# A Nanobody Against a Nocardia Carrier Domain

How does a binder cover a hydrophobic surface that is interspersed with charged and polar groups? The target, a carrier domain-containing protein from Nocardia, poses this problem at a largely helical site. Its methionine, leucine and isoleucine side chains lie among serines, acids and arginines, which generally need a partner if they are to give up their water.

The target sequence, which may be one domain of the protein: MTEHYGLTGTGPHTVDIDDSEAVLSVIEDQLGVGRPRPDLRMTDSIRDDIDLDSLSMMEALTRVEDEYRIELIDNPEIGEVVTVADLVALIQRVYRAAHPGSAGAEENS

The starting nanobody: QLQLVESGGGLVQAGGSMRLSCAASRNIDLTLMGWHRQAPGKQRELVAKIEGDTTDYADSVKGRFTISRDNTKNTVYLQMNSLKVEDTAVYYCAFDADDPLILYWGQGTQVTVSS

Predicted complex (target, then binder):
Amino acid sequence: MTEHYGLTGTGPHTVDIDDSEAVLSVIEDQLGVGRPRPDLRMTDSIRDDIDLDSLSMMEALTRVEDEYRIELIDNPEIGEVVTVADLVALIQRVYRAAHPGSAGAEENS
Amino acid sequence: QLQLVESGGGLVQAGGSMRLSCAASRNIDLTLMGWHRQAPGKQRELVAKIEGDTTDYADSVKGRFTISRDNTKNTVYLQMNSLKVEDTAVYYCAFDADDPLILYWGQGTQVTVSS
């Protein structure tokens, strides 16, 4: 992609990973496939405040994996996630480890 | 450790039927389980889920697919009838581990529906 402005902000190769609200929006988009798009807050509890069962959440997470080209569901840290903010942070860490250099990082995570 | 073993996939003609099985290495009596599928070039989608006596299905498979379980064998089944070419996908069994973010799946089983 050589585009500089306009519609280039959210593609897999130009992911805005350092913008936590952008990552939240991707999560909302994937949770909204085939159902009403949720309006999540960073403080929401994954287990208690989101009206989705674990298999629907699993579907959304595999779509997030595809969107960012990461391996999220096999990461043992996923069991430590409690809030939406925790999930966003985990996605950011995993993305940076999987795509060194895409966010300007030159050292391991 | 949880192990999930899918079986029963293969090649089937459109209009045909196939039954997938998923054997779990631990008790499934009160556990949410289900099936996802991923077609070539498409994102993974939830197909069916079962928890206790409650079942739910994706709109694209309602009336054609039936999820069930046998607690004595710790096995969940997906009976697929009236199969269509667009049902061609790798089907993954999924198992809830009492935390919605602890995501277990098997290796998947290929279902190919020929016209």

All structures and outcomes described here are computed predictions, not laboratory measurements. Residues are numbered sequentially along each chain, without an antibody numbering scheme.

In the starting model, the binder's CDR3 loop reaches a nonpolar patch that includes target I46, M57, M58 and I78, while its framework lies against target L55, E59, T62 and R63. Each trial edits the working design, the best binder so far, and is compared with it.

## Trial 1: P100G and L101F

Together, P100G and L101F come out far behind in the prediction. In the working design, P100 rests against target R47 and S54, and L101 sits among target I46, M57, I78 and V81. The variant has no reliable docked arrangement. A bulky ring or a looser backbone could be responsible, and this trial cannot separate them.

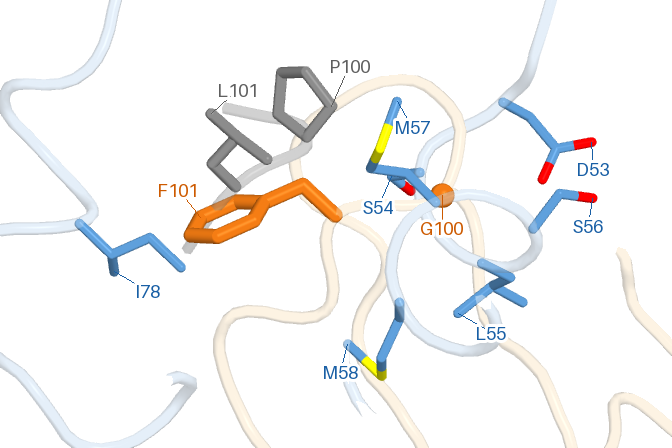
P100G and L101F overlaid on the earlier pose, with old side chains in gray, new ones in orange and target residues, including S54, M57 and I78, in blue. In every panel, a dashed line is a polar contact in that particular model; the description keeps to bonds found in a majority of the models.

## Trial 2: K49Q

K49Q is greatly inferior by the score. The lysine, in CDR2, forms a salt bridge with target D53, and with glutamine the binder cannot be placed with confidence. Glutamine can hydrogen bond but is neutral, which suggests that the positive charge matters.

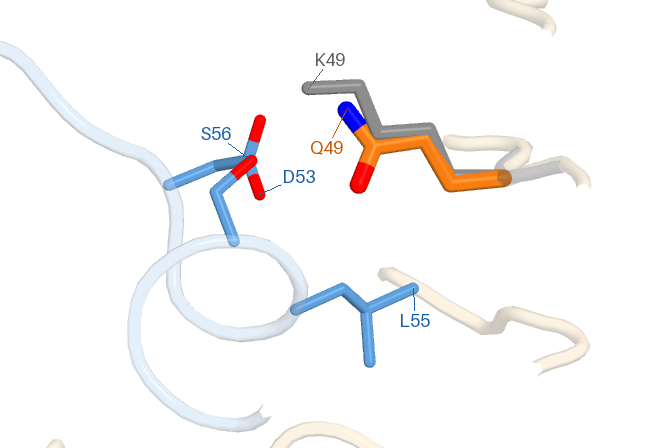
K49Q overlaid on the earlier pose, beside target D53, L55 and S56.

## Trial 3: D99G

D99G comes out about level and is not kept. The CDR3 aspartate pairs with target R47, which glycine only grazes, while binder K49 gains a hydrogen bond to target S56. Either this salt bridge is worth little or the new bond offsets its loss.

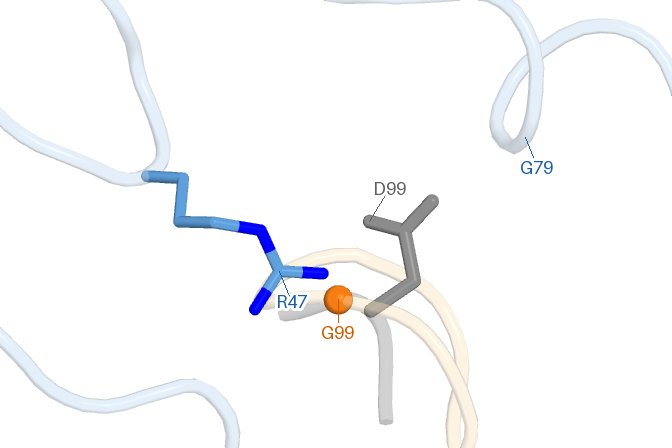
D99G with target R47 and G79.

## Trial 4: D96V

With D96V, the variant falls far behind in the prediction. This CDR3 aspartate makes only glancing contact with target S54, yet valine leaves no dependable model of the complex. So faint a contact does not explain the loss. The aspartate may help shape the loop.

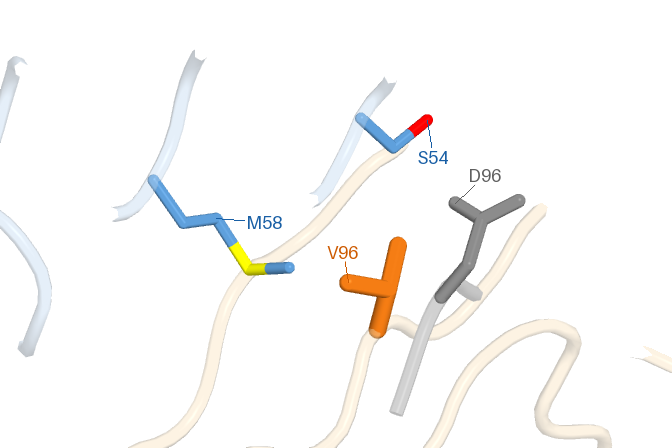
D96V with target S54 and M58.

## Trial 5: I102K and L103V

The pair I102K and L103V is far superior by the score and is carried forward. In CDR3, I102 lies against target G79, whereas lysine only brushes target S54 and M58. The shorter valine at 103 keeps target M58 and exchanges I73 for S54.

Elsewhere, binder R44 gains a backbone hydrogen bond to target T62, binder K49 bonds to target S56, and binder P100 meets target I46, although binder W105 leaves target I73. The binder appears to settle differently across the site, and neither edit can be credited alone.

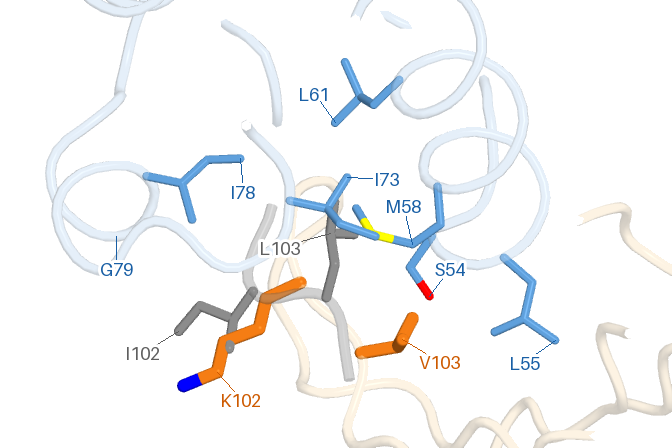
I102K and L103V with target S54, M58, I73 and G79.

## Trial 6: D98E

D98E leaves the score essentially unchanged and is set aside. The CDR3 aspartate has a backbone hydrogen bond to target R47, while the longer glutamate finds no lasting partner. Binder R44 gains packing against target T62 as binder P100 loses target I46, changes that may roughly cancel.

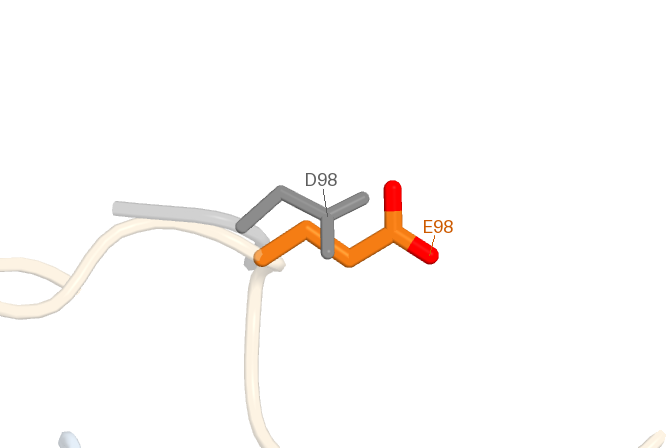
D98E, with no target residue near enough to be drawn.

## Trial 7: D99G

Made in the binder that now carries K102 and V103, D99G comes out ahead and joins the working design. The salt bridge to target R47 disappears, and glycine has no persistent contact of its own. Its neighbors gain, however: L101 reaches target M58, K102 target G79, and V103 target L55. A more flexible backbone plausibly lets the loop lie closer. Since the same edit is neutral in trial 3, its value appears to depend on the surrounding sequence.

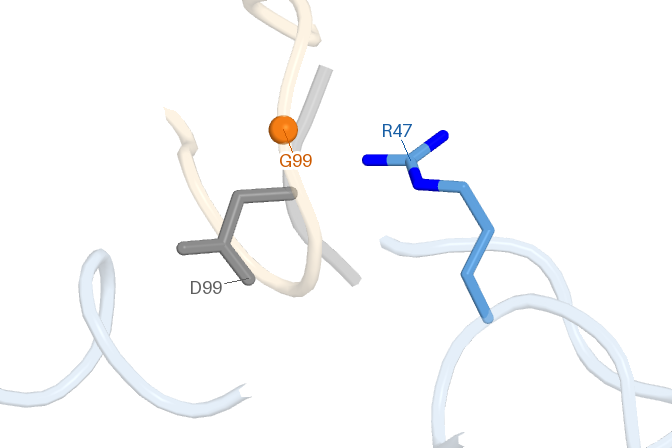
D99G near target R47, with the previous binder overlaid on the new pose.

## Trial 8: K49H

K49H is inferior by the score. Lysine packs against target D53, pairs with its charge and hydrogen bonds to target S56. Histidine merely skims these residues and target L55, and binder L46 also loses its contact with that leucine. Shorter and mostly neutral, histidine points to the same inference as glutamine: this position needs both reach and charge.

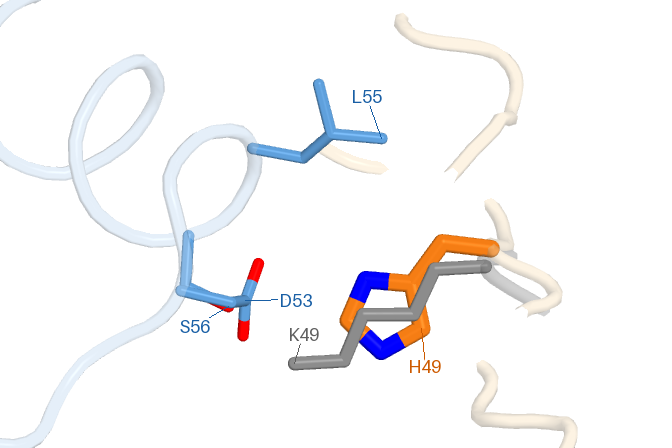
K49H with target D53, L55 and S56.

## Trial 9: L101K and V103F

Combining L101K with V103F puts the variant far behind in the prediction. Leucine contacts target I46, M57, M58, I78 and V81, but lysine abandons them and hardly reaches target G79. Phenylalanine at 103 spreads over target S54, M58, L61, I73 and I78, and several framework contacts shift. The likeliest cost is the loss of leucine from a hydrophobic patch ill suited to a charge, though the ring may contribute.

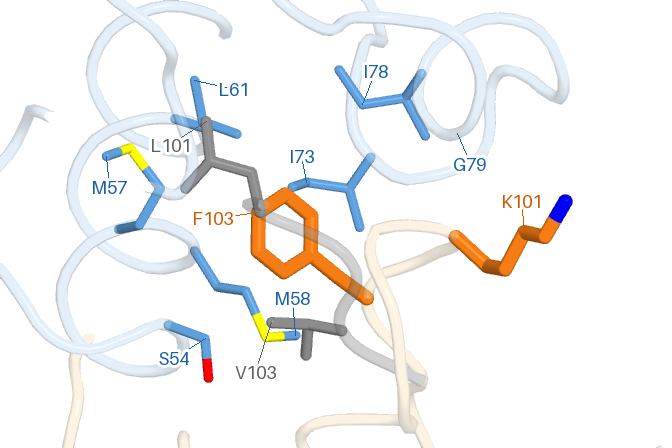
L101K and V103F near target M57, M58, I73 and I78, with the previous binder overlaid on the new pose.

## Trial 10: G99Y

G99Y roughly ties with the working design, so glycine stays. Where glycine has no steady partner, tyrosine lies against target G79 and hydrogen bonds to the backbone of target V81. Yet the packing that binder L101, K102 and V103 acquire in trial 7 is lost. The new contacts seem only to replace the old.

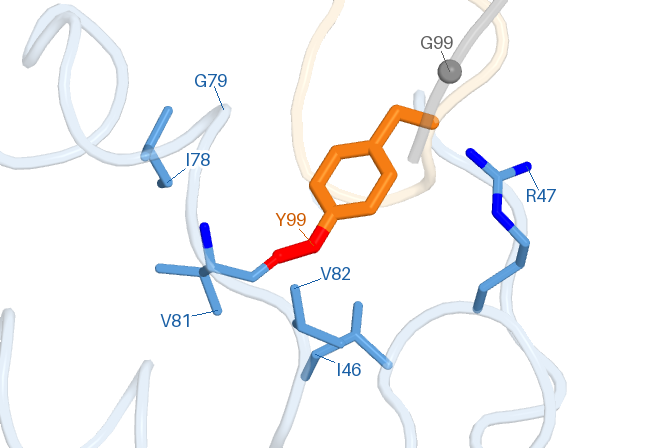
G99Y near target R47, G79 and V81, with the previous binder overlaid on the new pose.

## Trial 11: G99A and V103I

G99A with V103I comes out behind. Alanine adds a backbone hydrogen bond to target R47, while isoleucine retains target S54 and M58 but loses L55. Each edit adds just one carbon, so the loop may be sensitive to small changes in bulk or flexibility, though which edit matters is unresolved.

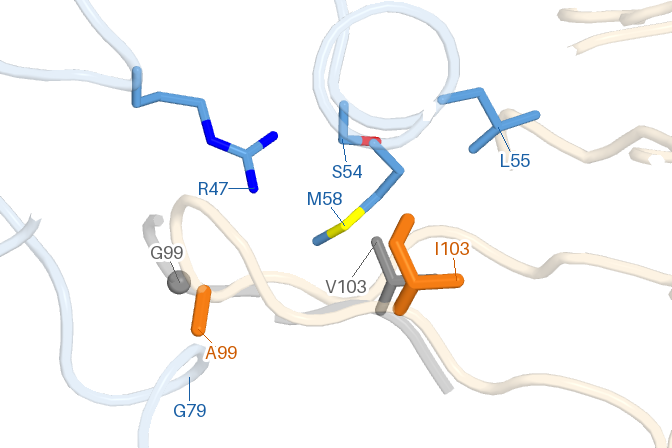
G99A and V103I with target R47, S54, L55 and M58.

## Trial 12: V103Y

By the score, V103Y is inferior. Tyrosine keeps target S54 and M58, gives up L55, and both packs against target I73 and bonds to its backbone. Other CDR3 contacts appear, but binder K49 loses its packing with target D53, and binder R44 with target I73. The large ring may win its contacts by unsettling those of other residues.

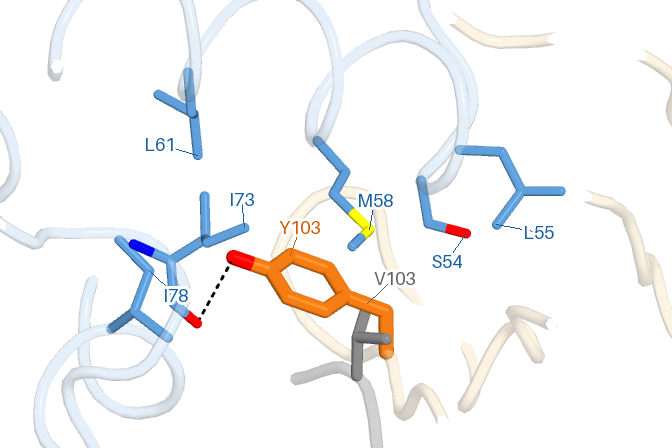
V103Y with target S54, L55, M58 and I73.

## Trial 13: P100G and L101W

The prediction places P100G with L101W behind the working design. Glycine gives up proline's contact with target R47. Tryptophan touches target I46, R47 and M57, but lacks leucine's contacts with target M58, I78 and V81. This suggests that the indole fits the patch poorly, although the pairing obscures each edit's share.

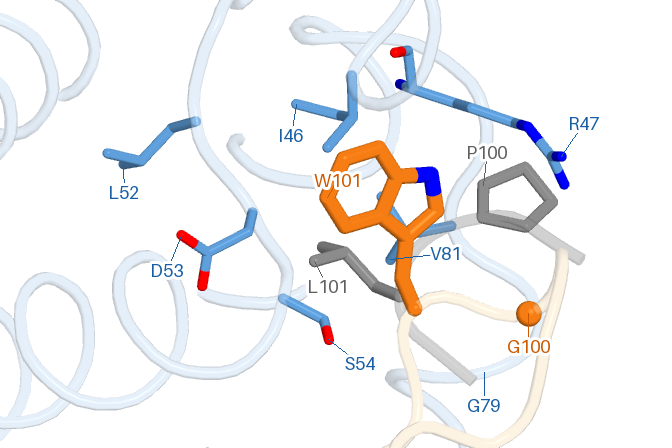
P100G and L101W with target I46, R47, S54 and V81.

## Trial 14: L101W

L101W alone is far inferior by the score. Tryptophan keeps most of leucine's partners, loses target M58, adds target L61 and L87, and hydrogen bonds to the backbone of target V81. These contacts do not account for the result, though fitting so large a ring may cause strain. The milder loss in trial 13 suggests that a neighboring glycine offsets part of the cost.

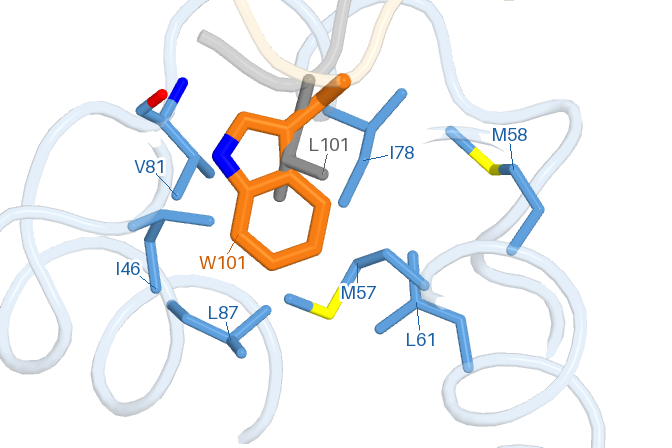
L101W with target I46, M57, L61, V81 and L87.

## Trial 15: L32F

L32F comes out far behind. The CDR1 leucine rests on target D53 and L55, and with phenylalanine the binder's position becomes uncertain. Both side chains are hydrophobic, so shape is the probable cause: a rigid ring may crowd the region where binder K49 meets target D53.

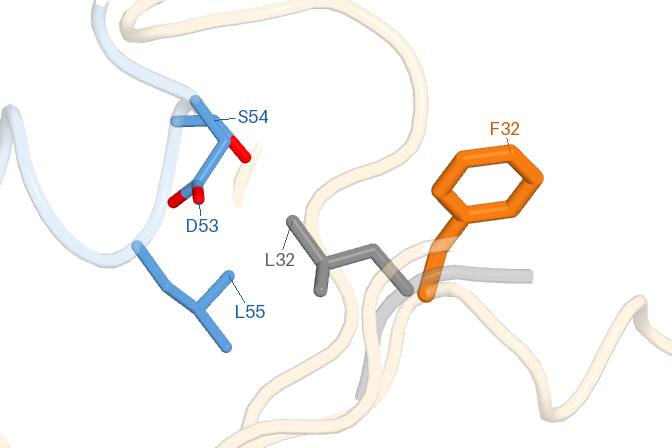
L32F overlaid on the earlier pose, beside target D53, S54 and L55.

## Trial 16: P100G

On its own, P100G is superior by the score and enters the working design. Proline's packing against target R47 gives way to faint contact with target R47 and S54, and binder V103 also loses that serine. The contacts offer no clear reason for the gain, but consecutive glycines may let the loop relax around L101. In hindsight, the aromatic residues at 101 are the likelier liabilities in trials 1 and 13.

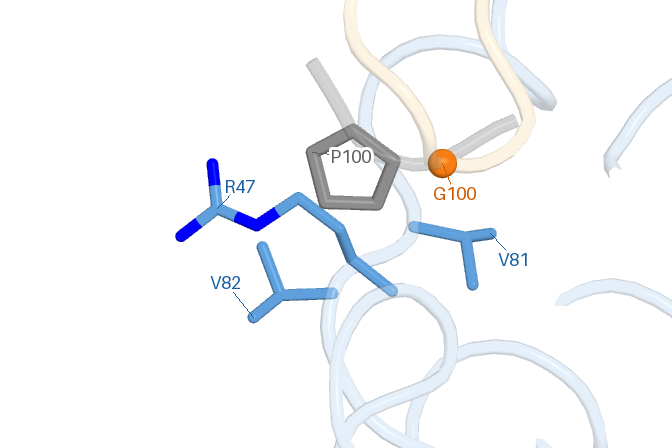
P100G with target R47, V81 and V82.

## Trial 17: A94I

A94I is greatly inferior by the score. Alanine, at the base of CDR3, lies against target L55, and the isoleucine variant yields no trustworthy placement. Binder L32, H36 and L46 gather around the same target leucine, probably leaving little room for a branched side chain.

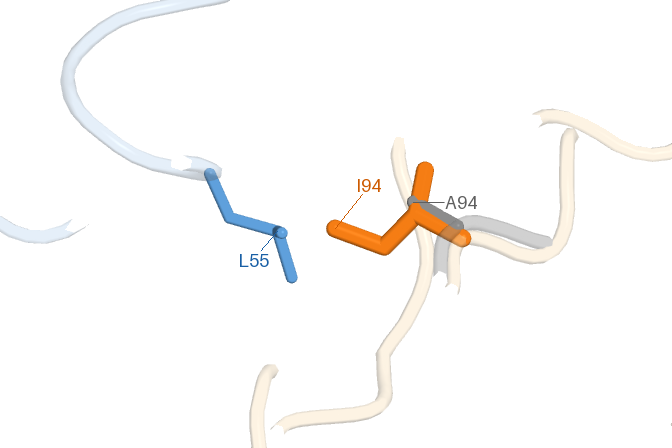
A94I overlaid on the earlier pose, beside target L55.

## The design carrying D99G, P100G, I102K and L103V

The best design overall is the working design from trial 16. It comes out far ahead of the start, and its interface is predicted with confidence.

Its sequence: QLQLVESGGGLVQAGGSMRLSCAASRNIDLTLMGWHRQAPGKQRELVAKIEGDTTDYADSVKGRFTISRDNTKNTVYLQMNSLKVEDTAVYYCAFDADGGLKVYWGQGTQVTVSS

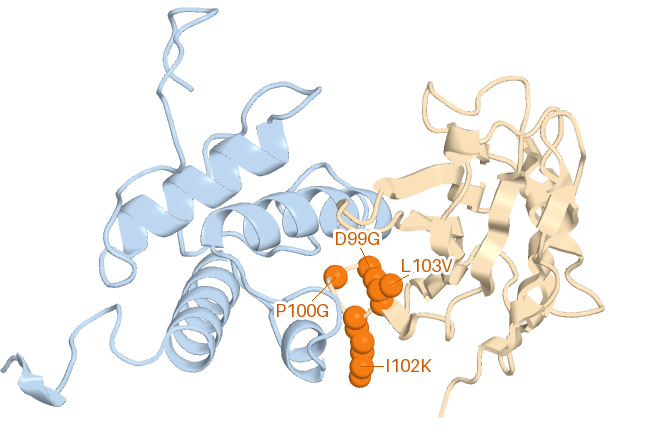
The whole final complex, with the target in pale blue, the binder in pale orange and the side chains that differ from the start as orange spheres.

## What this target wants from a binder

The predictions favor aliphatic side chains of modest size on the hydrophobic surface. Binder L101 occupies the patch formed by target I46, M57, M58, L61, I78 and V81. Binder V103, adopted together with K102, spans target L55 and M58, while binder L32 and the small A94 also meet target L55.

Around this center, the favored design supplies polar partners: a long, positive K49 for target D53 and S56, and D96 for target S54. Its framework extends the interface, with H36 and L46 on target L55, W105 on target M58 and I73, Q43 bonded to target D66, and R44 paired with target D74, although no trial edits these positions. In this loop sequence, the predictions prefer glycine at binder positions 99 and 100 to the starting residues, even at the price of a salt bridge.

They disfavor removing the charge at binder position 49, placing valine at 96, or adding bulk at 32 or 94. Variants with an aromatic residue or lysine at 101, or a residue larger than valine at 103, also fall behind, though several carry a second edit. Added contacts are no guarantee of stronger predicted binding: this site appears to favor side chains that fit without displacing their neighbors.